Client: How does a binder grip a site where acidic side chains sit beside greasy patches and an exposed loop backbone? Covering the hydrophobic parts risks stripping water from polar groups, which then need new partners. My target is a HigA family addiction module antidote protein from Prevotellaceae, and my design is a 63-residue minibinder.

Target sequence: MITLKDVDPNMIANNLTPQHVSAPGYLLADEIAERGITVERFAQLTGIDAESLRGIIDGQAPITPAHAMIFEAALGIRANIWLGLQADYDMQKERSNKSFVERLRSIRKIAAVL

Starting binder: SEEDRTARRFLRILANYDFTPEEFEAFERQVDAVLERMKDPSMRDALERRVRRVKRKTLAAHQ

In silico complex, binder last:
Amino acid sequence: MITLKDVDPNMIANNLTPQHVSAPGYLLADEIAERGITVERFAQLTGIDAESLRGIIDGQAPITPAHAMIFEAALGIRANIWLGLQADYDMQKERSNKSFVERLRSIRKIAAVL
Amino acid sequence: SEEDRTARRFLRILANYDFTPEEFEAFERQVDAVLERMKDPSMRDALERRVRRVKRKTLAAHQ
């Protein structure tokens, strides 16, 4: 049996498949918690209302470019990280939409004869 | 950037994969090798915090 420590680091990362699909608000929640502050306090500091922040943390609202820029300023994590995680999540959600996937297959058949 | 893409991959795995302790130990060594080369200290610190959080959860779940 091959253990993870016997595998090329790039192969390990490529071979691990996420078992869950989580909106990127988990990172915001973790970073706030590590700093020992509440969502309400972070809302005060950033000017983002607490309900909007809770929506992001709960996966009910997306991280926008404005959010990402504010999170970079407040937390030091670059805006491109926040936006990339959001884009990855958005893509995965669309791939789980069966009717949309079927529509994409139809488009691909048409494009193949163009 | 390449560094940003690597960071996002590790964060996704850390958030969305249920590690055994053995799997986590091997993953942690690979992350540590990358962290030594990262140019962005804020991102390095964030990844390190995330690794420690997941380590605690993994060990607690398998006690």

Consultant: All the structures and binding effects we discuss are computed predictions, not measurements. The binder has three helices. The first lies against target I81, L85 and D88, and its end meets the target loop around Q19. The second lies by the target's N-terminal region, and the third faces target D30, E31 and E34. Each step is compared with the baseline, meaning the best design so far.

Client: Is I13T a neutral change as far as binding goes?

Consultant: No, it is predicted to be beneficial, and it joins the baseline. In helix 1, the isoleucine rests against target L16, whereas the smaller, more polar threonine only grazes target A13 and L16. Binder A15 also gains a backbone hydrogen bond to target S22, so reduced bulk may let the helix settle against the loop.

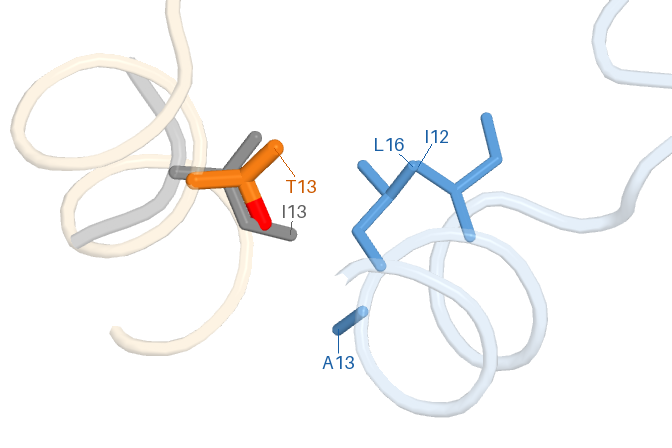
I13T beside target I12, A13 and L16, with the old side chain gray, the new one orange and target residues blue. Only one of the repeated predictions is pictured each time, with dashes for its possible hydrogen bonds; the text goes by what most predictions agree on, which may be fewer bonds.

Client: How does Q30T alter the interaction with the target?

Consultant: The modelled interaction is essentially unaltered, so the baseline stays. The helix 2 glutamine touches target V7 and I12, while threonine reaches only V7. The lost contact seems dispensable.

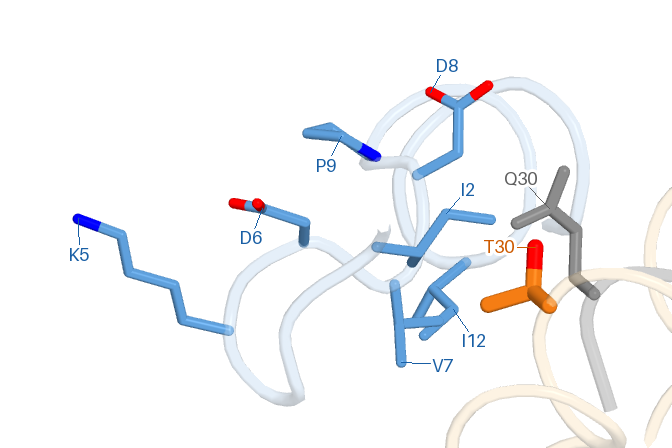
Q30T with target residues including V7, P9 and I12.

Client: Would N16E make the binder better?

Consultant: Probably not; predicted binding looks unchanged, and we keep asparagine. At the end of helix 1, it hydrogen-bonds to target S22 and Q92, while its backbone pairs with that of target Q19 and H20. Glutamate gives up the bonds to S22 and Q92 but preserves the backbone pairing and lies against target P18, H20 and V21, which may compensate.

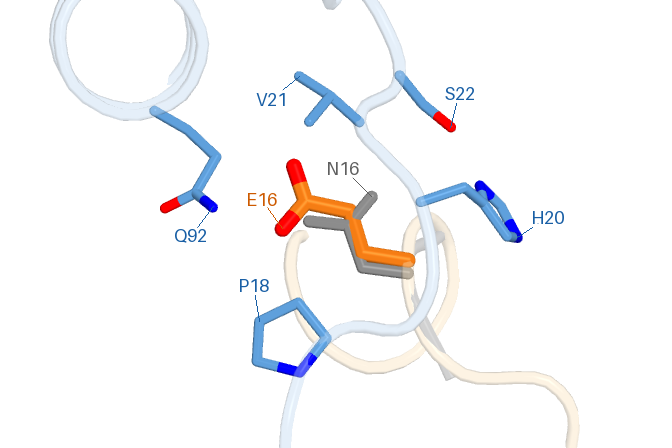
N16E among target P18, H20, V21, S22 and Q92.

Client: If the R12K variant were made, would it lose grip?

Consultant: No, its grip is expected to stay about the same, and arginine remains. Either helix 1 side chain lies against target D88 and forms a salt bridge with it, suggesting that the shared positive charge is enough.

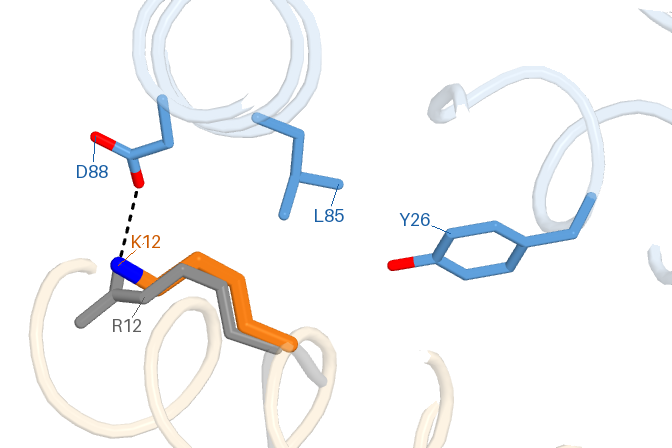
R12K near target Y26, L85 and D88.

Client: How would you classify the effect of S42H and R50Q together?

Consultant: Predicted binding is increased, and both helix 3 replacements enter the baseline. Histidine touches target G76, as serine does. At binder position 50, arginine's salt bridge to target D30 becomes a glutamine hydrogen bond, and packing shifts from target Y26 and D30 to L27. Binder D4 also gains a hydrogen bond to target N80. A neutral amide may suit this border between acidic and hydrophobic surface, but neither replacement can be credited alone.

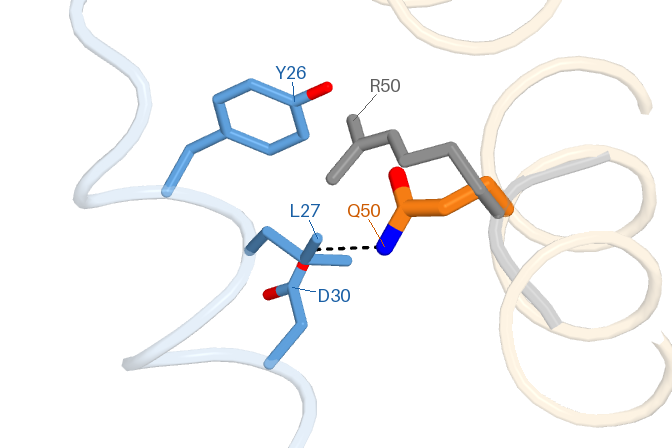
R50Q beside target Y26, L27 and D30.

Client: I'm deciding whether to order R37K. Does it bind better or worse than the baseline?

Consultant: Neither; it is predicted to be about the same, and is not adopted. Neither side chain holds a steady target contact from this helix 2 position. A hydrogen bond appears between binder R9 and target N14, without evident benefit.

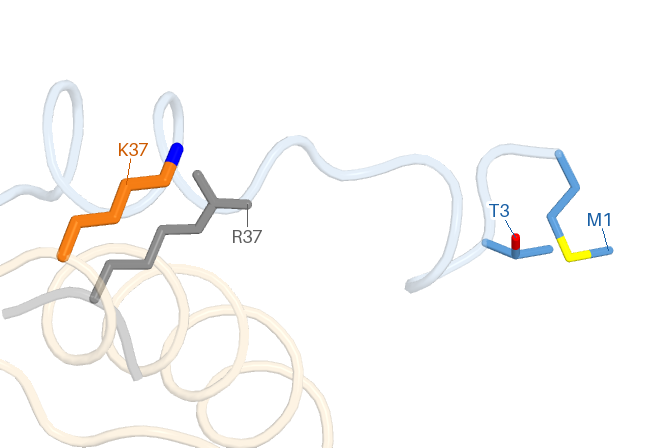
R37K with target M1 and T3.

Client: Is combining N16Y with F19V neutral for binding?

Consultant: No, it is predicted to be severely detrimental, so the baseline stands. There, binder N16 hydrogen-bonds to target Q19, H20 and S22, and F19, in the following binder loop, brushes target L16. The variant cannot be placed reliably, so its contacts are unknown. Tyrosine might crowd the target loop, or valine might weaken the binder's own packing; this step cannot separate them.

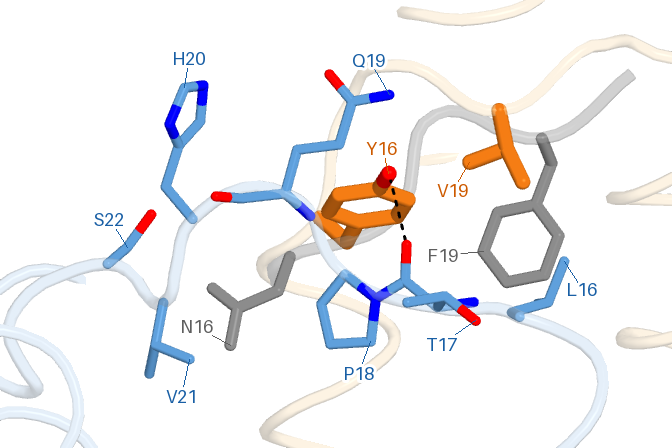
N16Y and F19V along the target stretch from L16 to S22.

Client: What does N16L alone do to the interaction?

Consultant: The computed interaction is greatly diminished, and asparagine stays. Leucine lies against target P18, V21 and S22 and retains the backbone pairing with Q19, but the hydrogen bonds to H20 and S22 disappear. Binder D18 also loses its backbone bond to target Q19 and its contact with H20. Since glutamate sheds the S22 bonds harmlessly, the likelier problem is a hydrophobic side chain upsetting the backbone network.

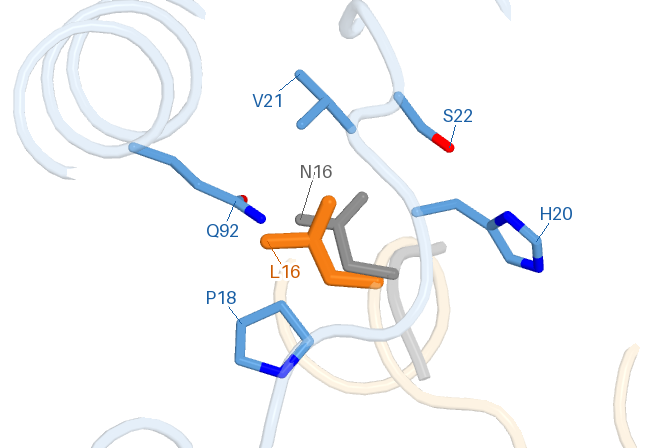
N16L among target P18, H20, V21, S22 and Q92.

Client: Would H42T improve the binder?

Consultant: Probably not; it looks unchanged in the prediction, so histidine carries forward. Threonine meets target G76 from the start of helix 3, just as histidine and serine do. That contact apparently demands no particular shape.

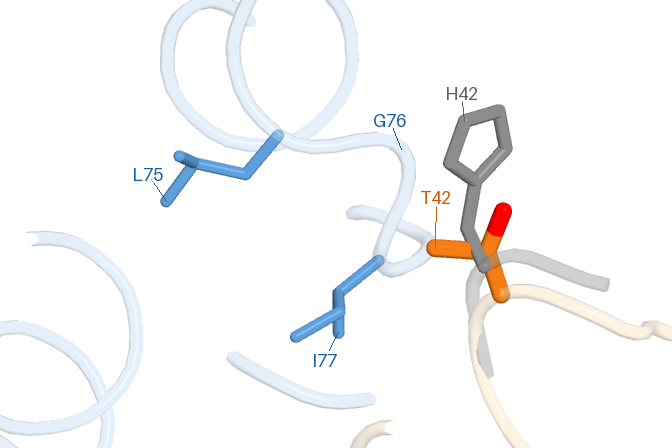
H42T beside target L75, G76 and I77.

Client: Would R53K loosen the binder's grip?

Consultant: No, its grip is predicted to tighten, and lysine joins the baseline. The helix 3 arginine presses against target D30 and forms a salt bridge with it; lysine keeps the bridge without the packing. Its compact charged tip may fit more easily, though the contacts do not really explain the gain.

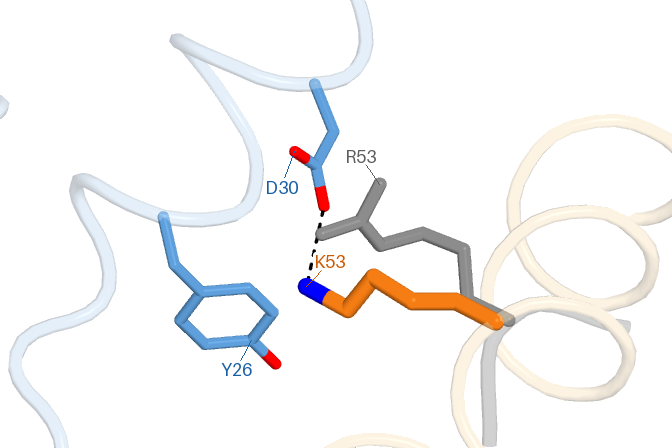
R53K near target Y26 and D30.

Client: With R9L and Q50H together, is binding increased, decreased or unchanged?

Consultant: Decreased, according to the prediction, so neither is kept. In helix 1, arginine's glancing contact with target N14 gives way to leucine against target A13. In helix 3, histidine retains glutamine's contacts with target Y26 and L27 and its hydrogen bond to D30, while also pressing on D30. Binder R49 gains a salt bridge to target D30, but binder A46 loses target I77. The ring may displace helix 3, although either replacement could be responsible.

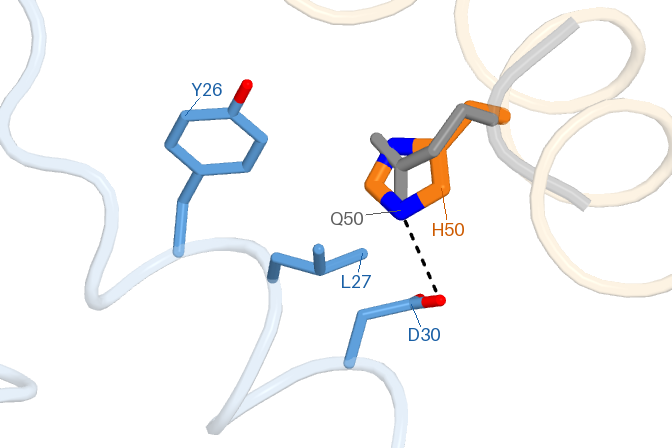
Q50H beside target Y26, L27 and D30.

Client: If I order R9F, should I expect better or worse binding?

Consultant: Expect about the same, leaving the baseline as it is. Phenylalanine rests on target I12 where arginine skims target N14, and binder R8 picks up contact with target I81. This tolerance of a hydrophobic residue hints that Q50H causes the previous setback, but phenylalanine is an imperfect stand-in for leucine.

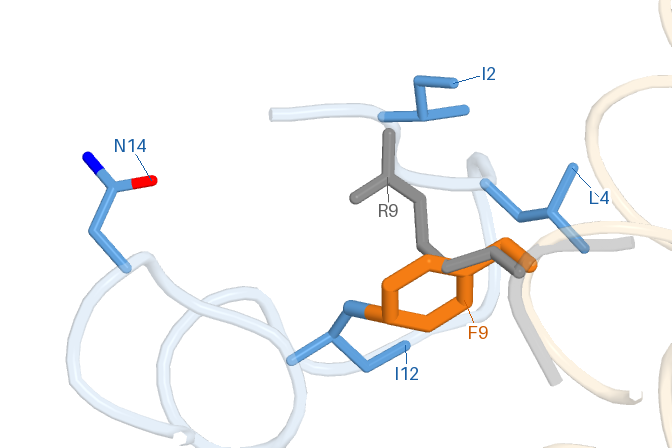
R9F with target I2, L4, I12 and N14.

Client: Is A46H a neutral replacement?

Consultant: No, it is predicted to be highly detrimental, and alanine remains. This small helix 3 residue sits against target I77. Histidine keeps that contact, reaches target L27 and hydrogen-bonds to target E31, while binder K53 gains packing on target D30. However, binder Y17 loses its packing on target Q19, binder D18 its backbone bond to that residue, and binder Q50 its contact with target Y26. The added bulk plausibly levers the binder out of position.

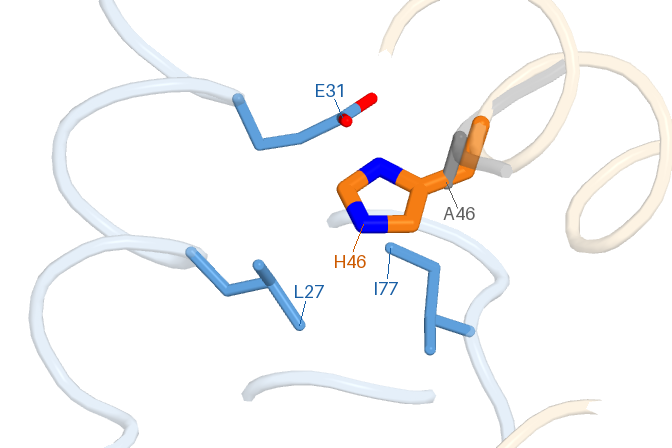
A46H among target L27, E31 and I77.

Client: How does Q30E affect the interaction?

Consultant: It leaves the predicted interaction much as it is, so glutamine stays. In this baseline, glutamine touches target V7 and M11 and hydrogen-bonds to the backbone of target I12. Glutamate merely grazes I12. As with threonine, losing contacts here appears to cost little.

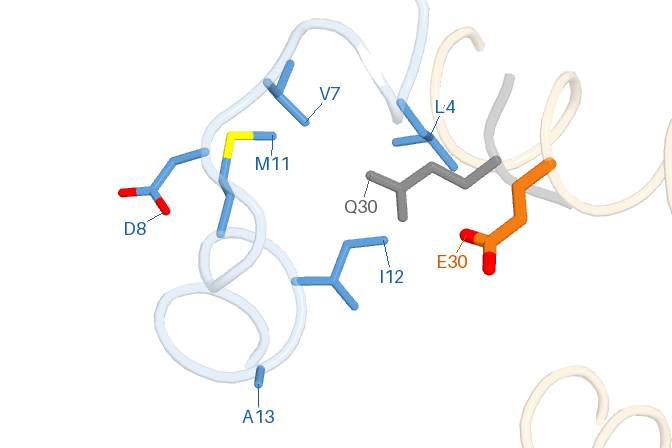
Q30E with target residues including V7, M11 and I12.

Client: Would R37D make a better binder?

Consultant: Probably not; computed binding looks unchanged, and arginine is retained. It now rests on target I2, while aspartate only skims target I2 and T3. Tolerance of a charge reversal suggests that this helix 2 position is peripheral.

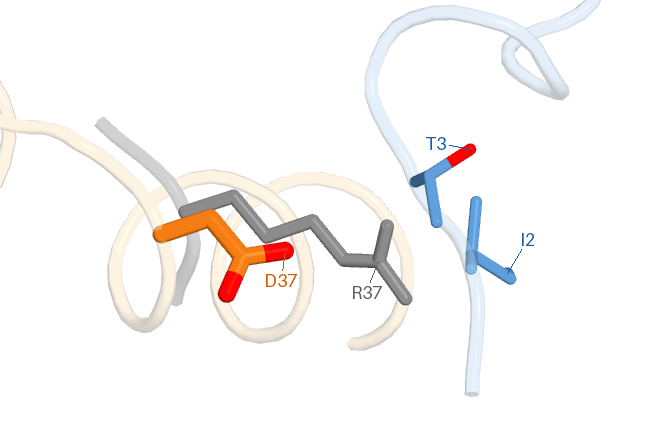
R37D near target I2 and T3.

Client: Would a T13M variant lose its hold on the target?

Consultant: No, its hold is expected to be similar, and threonine stays. Threonine touches target A13, and the longer methionine adds target I12 for no clear gain. Small size alone is therefore unlikely to explain threonine's advantage over isoleucine; perhaps flexible methionine avoids an awkward fit that the stiffer isoleucine cannot.

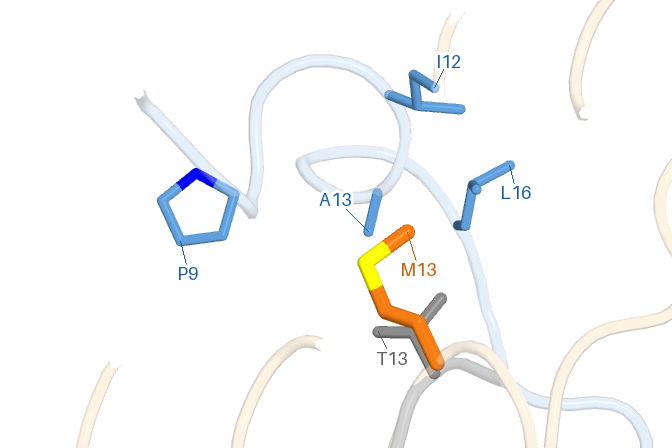
T13M with target P9, I12, A13 and L16.

Client: How would you classify M43Y's effect on binding?

Consultant: Sharply decreased in the prediction, so methionine remains. It lies against target I81 from early in helix 3. The tyrosine variant has no trustworthy modelled placement, so I can only infer that a rigid ring with a polar tip suits this hydrophobic spot poorly.

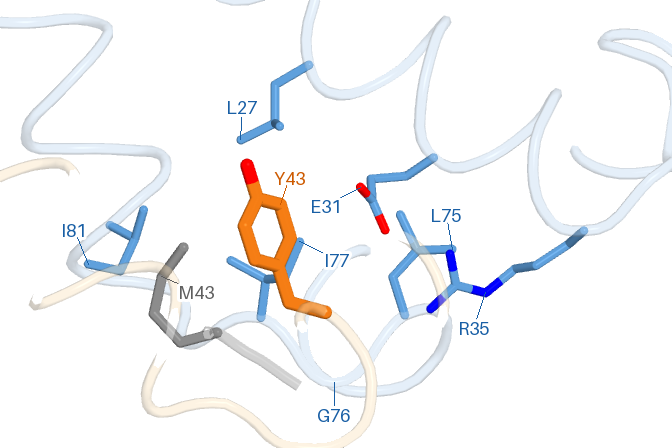
M43Y laid onto the earlier design's pose, with target residues including L27, I77 and I81.

Client: Which design comes out best overall?

Consultant: The one carrying I13T, S42H, R50Q and R53K. It is predicted to bind far better than the starting design, with a confidently modelled interface.

Final binder: SEEDRTARRFLRTLANYDFTPEEFEAFERQVDAVLERMKDPHMRDALERQVRKVKRKTLAAHQ

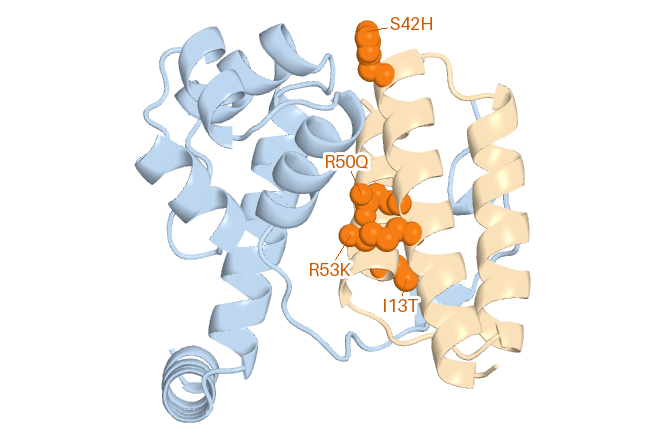
The whole final complex, with the target pale blue, the binder pale orange and side chains that differ from the start as orange spheres.

Client: So what does this target want from a binder?

Consultant: The predictions favor intact backbone hydrogen bonding from binder A15, N16 and D18 to the target loop at Q19, H20 and S22, with a polar asparagine or glutamate at binder position 16. They also favor flexible, hydrophobic binder M43 against target I81, small binder A46 against target I77, and threonine or methionine over isoleucine at binder position 13.

Near target D30, they favor lysine at binder position 53 and glutamine at 50, though the latter's gain is seen only alongside S42H. Either arginine or lysine at binder position 12 serves target D88. Binder R8 also pairs with D88, binder D4 and D40 with target R78, and binder L11 covers target L85, but no replacement tests these.

Binder positions 9, 30, 37 and 42 look tolerant of the single replacements made from the baseline. The predictions argue against leucine at 16, bulky rings at 43 or 46, and the pairs N16Y with F19V and R9L with Q50H. A new local contact appears to be a poor trade when it disturbs the hydrogen bonds to the target loop's backbone.